Engineer: A phenylalanine on a strand of the ribosome maturation factor RimM marks our site, with hydrophobic and charged residues nearby.

The target is: MVNDNCLLIGRIAKTYGTDGEFLLKLDKQYSSDDFINEESVFVEIDGRLIPFFIEEISSRNDNSLIIKFDDIVSESRTNLILEKRVFVKYKKVRRERDGLDLFRELTGYEVIDNIHGKLGIIAELLEFNANPVFSIKSGKQEILIPANREFIESVDHKRKSILINSPKGLIDIYLNQ

The starting minibinder is: MKIRYVRMLVIELKNPEKYEPDVIGFRVRFGLTEEQGKRFADRLREIVKTEGLGTNPEDLKIMKEKAEEVLREVKQ

How do they meet?

Analyst: All structures and binding outcomes here come from computer prediction, not measurement. The binder's first helix lies against that phenylalanine, target F53, and its second runs from target R48 and I50 toward L80 and I81.

Engineer: What does the first step, Y5F+R27Q on the binder, do?

Analyst: Predicted binding is stronger, making this the current lead. In the first helix, F5 keeps touching target D71 but loosens from F53. In the second, neutral Q27 removes a positive charge beside target R77. That plausibly relieves repulsion, though the replacements aren't tested separately.

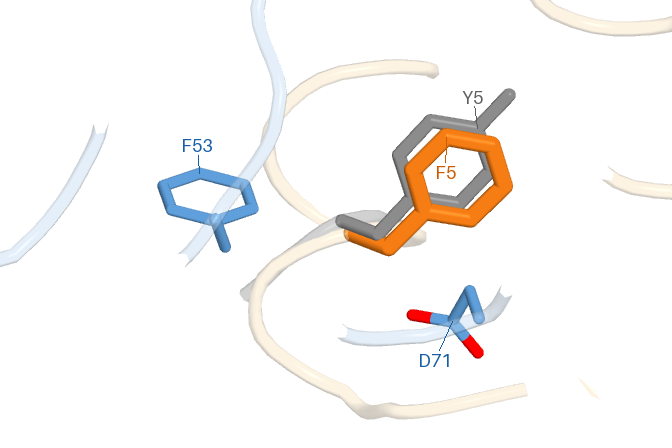
Y5F beside target F53 and D71, with the old side chain gray, the new one orange and target residues blue. In every panel, a dashed line is a polar contact in that particular model; only those that persist from model to model count as bonds in the text.

Engineer: What about R4H+R29A?

Analyst: Predicted affinity falls sharply, and no reliable binding arrangement emerges. In the lead, R4 rests on target F53, forms a salt bridge with D70 and hydrogen-bonds to the I54 backbone. Binder R29 lies against target F52, D71 and I72 and bonds to the P51 backbone. Shorter side chains probably cannot reach these partners.

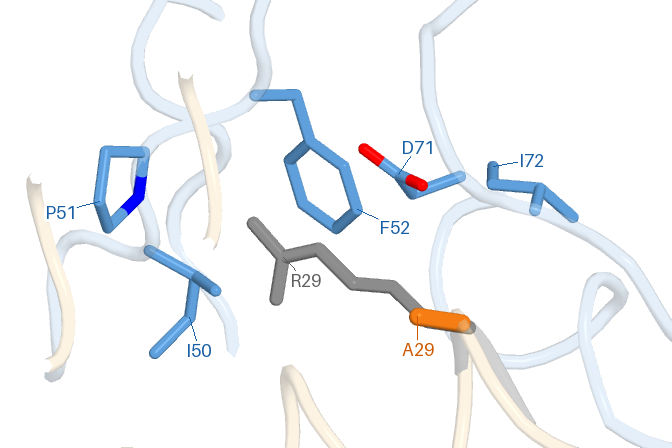
R29A with target I50, P51, F52, D71 and I72.

Engineer: And K2P+E12D+V28R+R29K?

Analyst: That is predicted to destabilize the complex greatly, leaving its geometry uncertain. Proline lacks the charge that pairs K2, in the opening loop, with target D70. Arginine at 28 brings charge to hydrophobic target F52, L80 and I81, and lysine at 29 lacks arginine's flat hydrogen-bonding tip. Any of these could contribute.

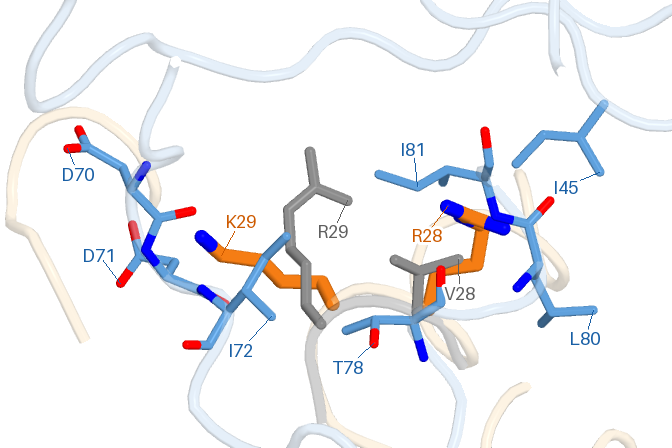
R29K and V28R with target D71, I72, L80 and I81.

Engineer: How does K2N+L32D fare?

Analyst: Predicted binding is much weaker, with no dependable placement. Asparagine cannot keep K2's salt bridge to target D70. Binder L32, in a loop, bonds to target R77 through its backbone, so aspartate might act indirectly by disturbing that loop.

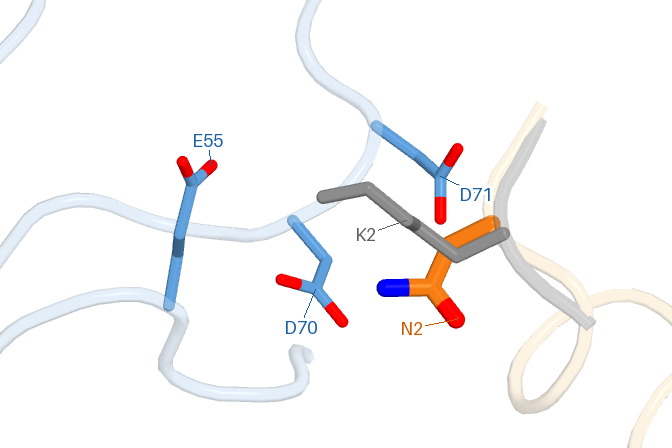
K2N with target E55, D70 and D71.

Engineer: Next is M8F+E20L+G25A+F30W.

Analyst: Predicted affinity drops steeply, and the binder's position is unresolved. Flexible M8 fits against target P51 and F53, where a rigid ring may not. Leucine forfeits E20's salt bridge to target R48, while the other replacements add bulk near target I50 and V73.

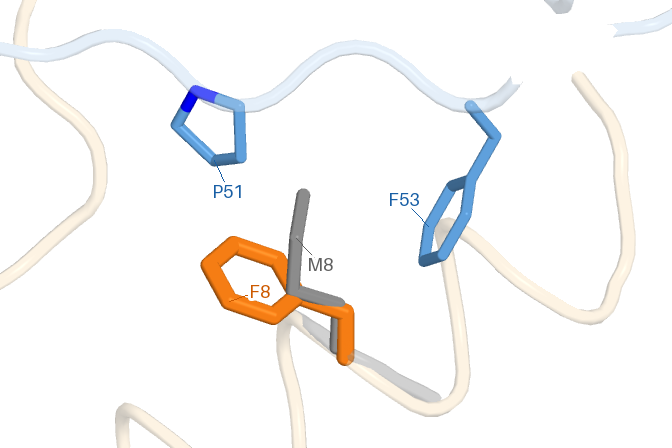
M8F with target P51 and F53.

Engineer: What happens with K2E+F5T+M8V+D22E?

Analyst: Modelled binding is far weaker. Binder E2 puts negative charge beside target D70 and D71, and V8 reaches F53 but no longer P51. T5 gains a hydrogen bond to target D71 and E22 a salt bridge to R48, but these apparently cannot compensate.

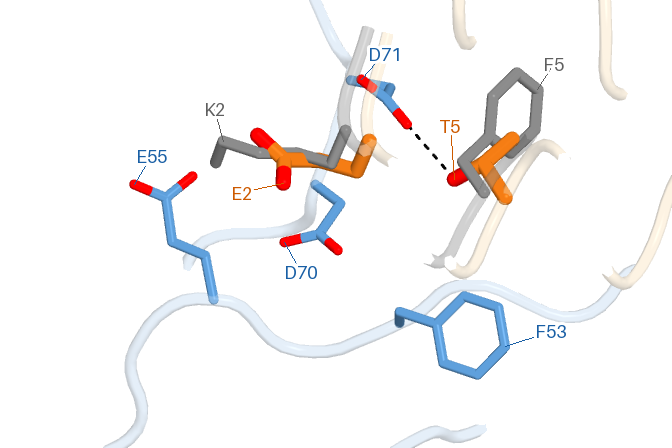
K2E and F5T with target F53, E55, D70 and D71.

Engineer: And E12Q+P21I+F30Y?

Analyst: This is predicted to stabilize the complex and becomes the current lead. The contacts hardly explain why. Y30 still rests on target V73, Q12 and I21 have no persistent partner, and the salt bridge to target R48 passes from binder E20 to D22. Removing proline may favor the second helix.

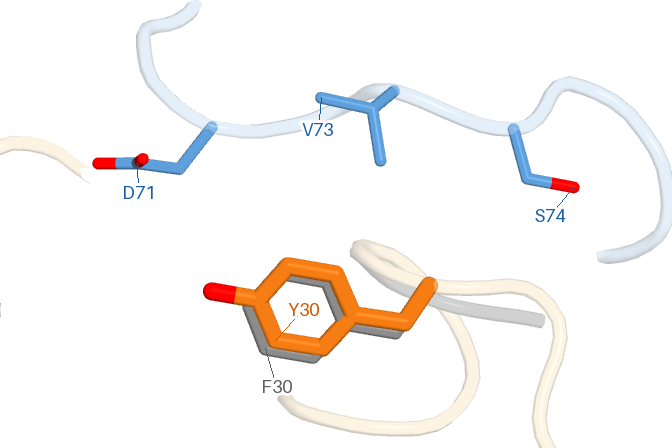
F30Y with target D71, V73 and S74.

Engineer: What does M1F+D22Y give?

Analyst: Predicted affinity falls. F1 only brushes target D71, as methionine does, while Y22 loses the aspartate's contacts with target R48 and I50. The first helix picks up target E124, L126 and F128, suggesting a shifted binding position.

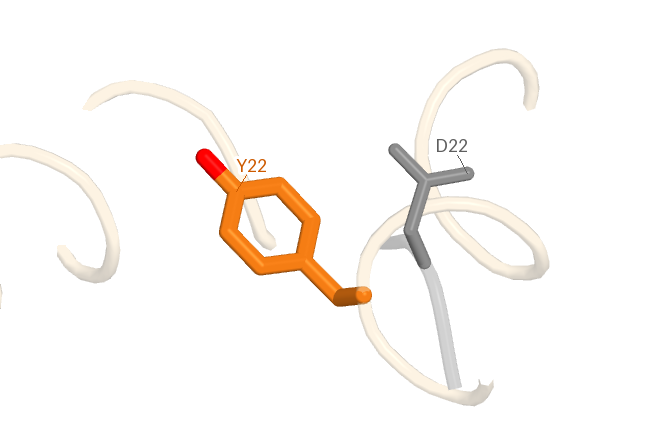
D22Y, with no target residue close enough to be drawn.

Engineer: How about D22L+G25F?

Analyst: Predicted binding weakens greatly, without a trustworthy model of the complex. Leucine gives up the salt bridge to target R48. Binder G25 sits close to target I50, where a phenyl ring could hold the helix away.

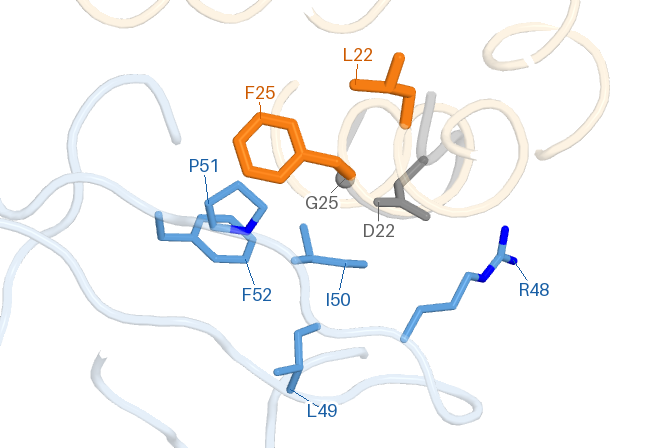
G25F and D22L with target R48, I50, P51 and F52.

Engineer: Then R4I+I24K+G25Y+V28L?

Analyst: It is predicted to destabilize the complex severely, and the docking is unclear. Isoleucine cannot make R4's polar bonds, and lysine puts charge where I24 meets hydrophobic target I45 and I50. Positions 25 and 28 also grow, so no single cause stands out.

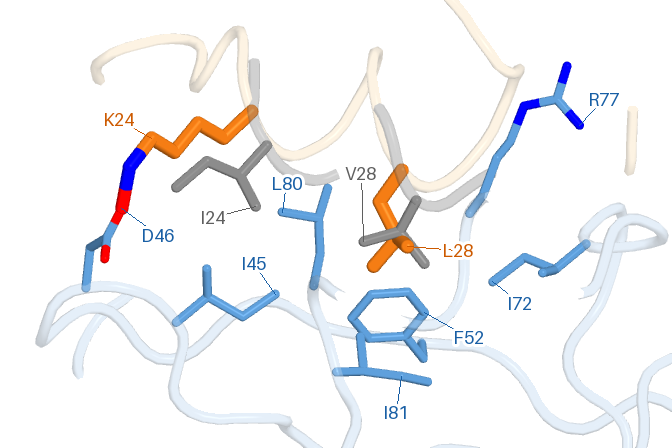
V28L and I24K with target I45, F52, L80 and I81.

Engineer: What about D22Y+I24Y+R29Y+Y30D?

Analyst: Computed affinity falls a long way, with no convincing fit. Tyrosines may crowd the second helix's contact face and cannot reproduce R29's charged tip. Aspartate at 30 removes the ring that covers target V73.

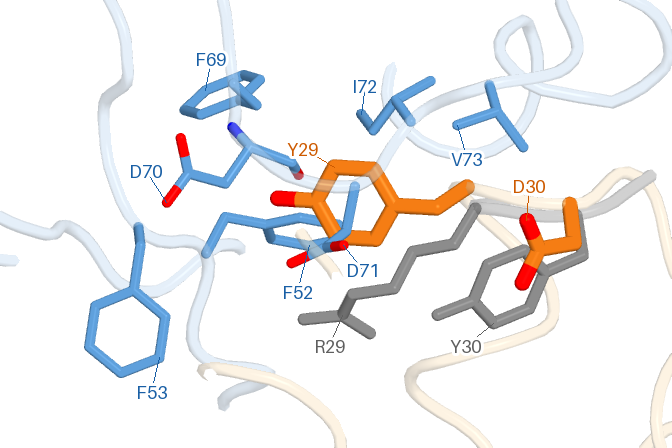
R29Y and Y30D with target F52, D71, I72 and V73.

Engineer: And F5Y+D22V?

Analyst: Predicted affinity rises, giving a new current lead. Y5 only grazes target F53 and D71, and V22 has no lasting contact. However, binder E20 regains the salt bridge to target R48, and K2 adds one to E55. These may explain the gain, and D22's charge appears dispensable.

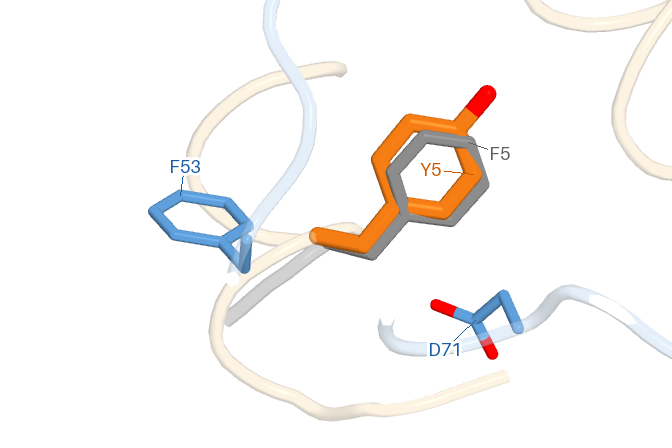
F5Y with target F53 and D71.

Engineer: What does Q12N+R29N do?

Analyst: Predicted binding is much weaker, and the pose is in doubt. Q12 merely skims target P51, so the likelier cause is losing R29, whose long side chain spans target P51, F52 and D71. That is consistent with the other replacements at 29, though none comes alone.

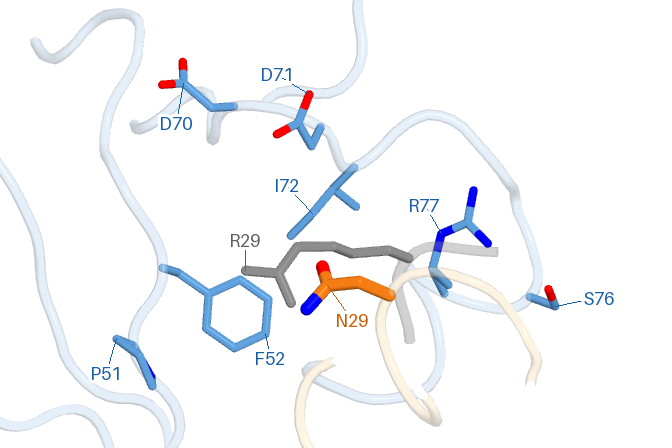
R29N with target P51, F52, D71 and R77.

Engineer: How does I21P+Q27R turn out?

Analyst: Restoring these starting residues is predicted to destabilize the complex greatly. In the current lead, I21 lies against target R48 and I50, while proline keeps only R48. Binder R27 finds a salt bridge to target D46, but the backbone bond from binder L32 to target R77 disappears.

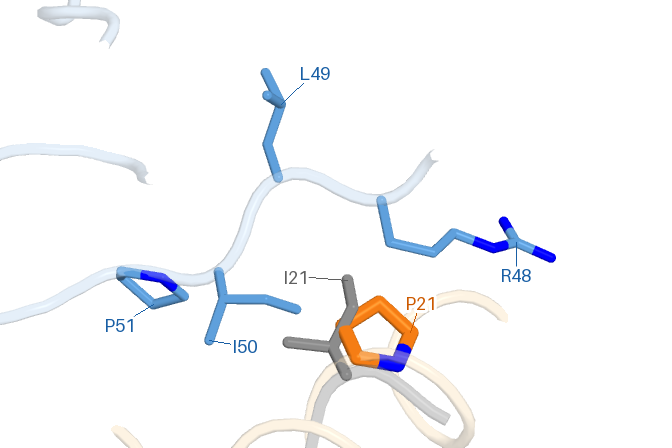
I21P with target R48, L49, I50 and P51.

Engineer: And V22L+Q27K+Y30F+A41V?

Analyst: Predicted affinity falls sharply. The replaced positions have little target contact before or after, so they explain little directly. Binder K27 does return positive charge near target R77, and backbone bonds along that stretch rearrange.

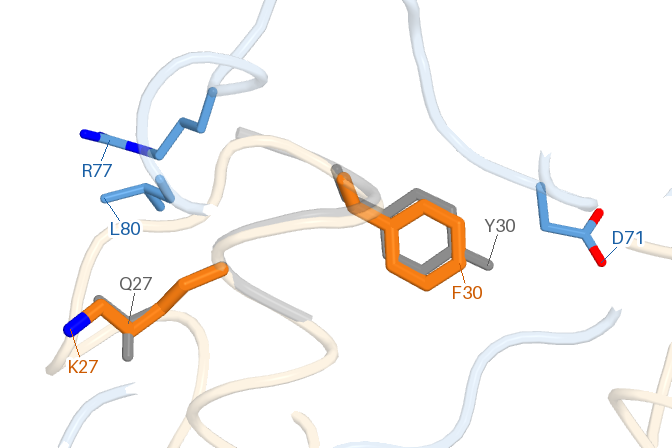
Q27K and Y30F with target D71, R77 and L80.

Engineer: What about V28I+Y30F+E46D+K49E?

Analyst: Predicted binding is stronger, and this becomes the current lead. I28 offers an extra carbon to target F52, L80 and I81, and F30 settles on V73. Binder R29 regains target I72 and backbone bonds to V73 and S74. Binder positions 46 and 49, in the third helix, make no sustained contact. Better hydrophobic packing is plausible, though Y30F also appears in the previous, weaker variant.

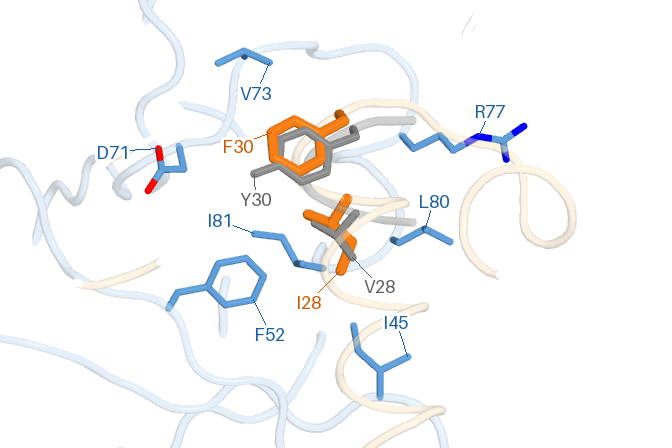
V28I and Y30F with target F52, V73, L80 and I81.

Engineer: And Q27I+I28V+E49K?

Analyst: Predicted affinity falls. Binder I27 now leans on target R77, but V28 no longer reaches I81, and binder R29 loses its backbone bond to target S74. K49 stays out of contact. This fits a preference for isoleucine at 28 without isolating it.

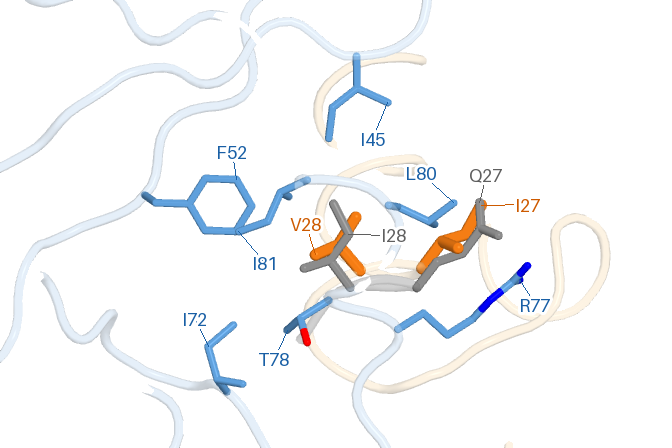
I28V and Q27I with target F52, R77, L80 and I81.

Engineer: Which design comes out best overall?

Analyst: The lead formed by V28I+Y30F+E46D+K49E, which also carries Q12, I21, V22 and Q27, with Y5 restored. Its predicted binding is far stronger than the start's, and its interface is modelled with confidence.

Its sequence is: MKIRYVRMLVIQLKNPEKYEIVVIGFQIRFGLTEEQGKRFADRLRDIVETEGLGTNPEDLKIMKEKAEEVLREVKQ

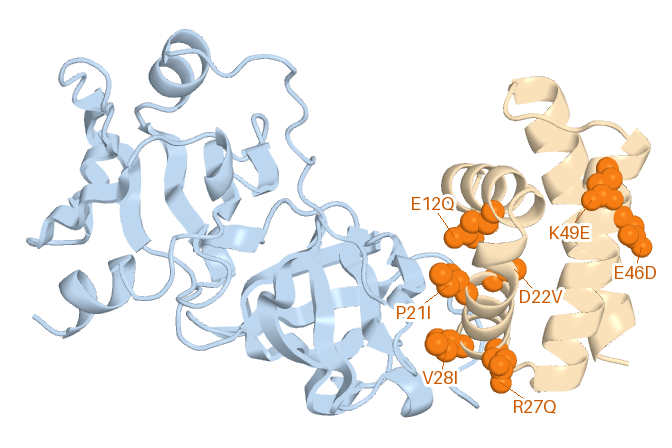
The final complex, with the target pale blue, the binder pale orange and side chains that differ from the start as orange spheres.

Engineer: So what does this target want from a binder?

Analyst: The predictions favor positive side chains at binder positions 2 and 4, facing target E55 and D70, and glutamate at 20 opposite target R48. They favor arginine at 29, reaching the target's P51 backbone while its own backbone pairs with target V73 and S74.

Hydrophobic contacts carry the rest: binder M8 on target P51 and F53, isoleucines at 21 and 24 around target I50, isoleucine at 28 against target F52, L80 and I81, and an aromatic ring at 30 on target V73.

They disfavor negative charge at binder position 2, proline at 21, charge at 24 or 28, bulk at 25, positive charge at 27 and replacing R29. Because every step combines replacements, these preferences remain inferences.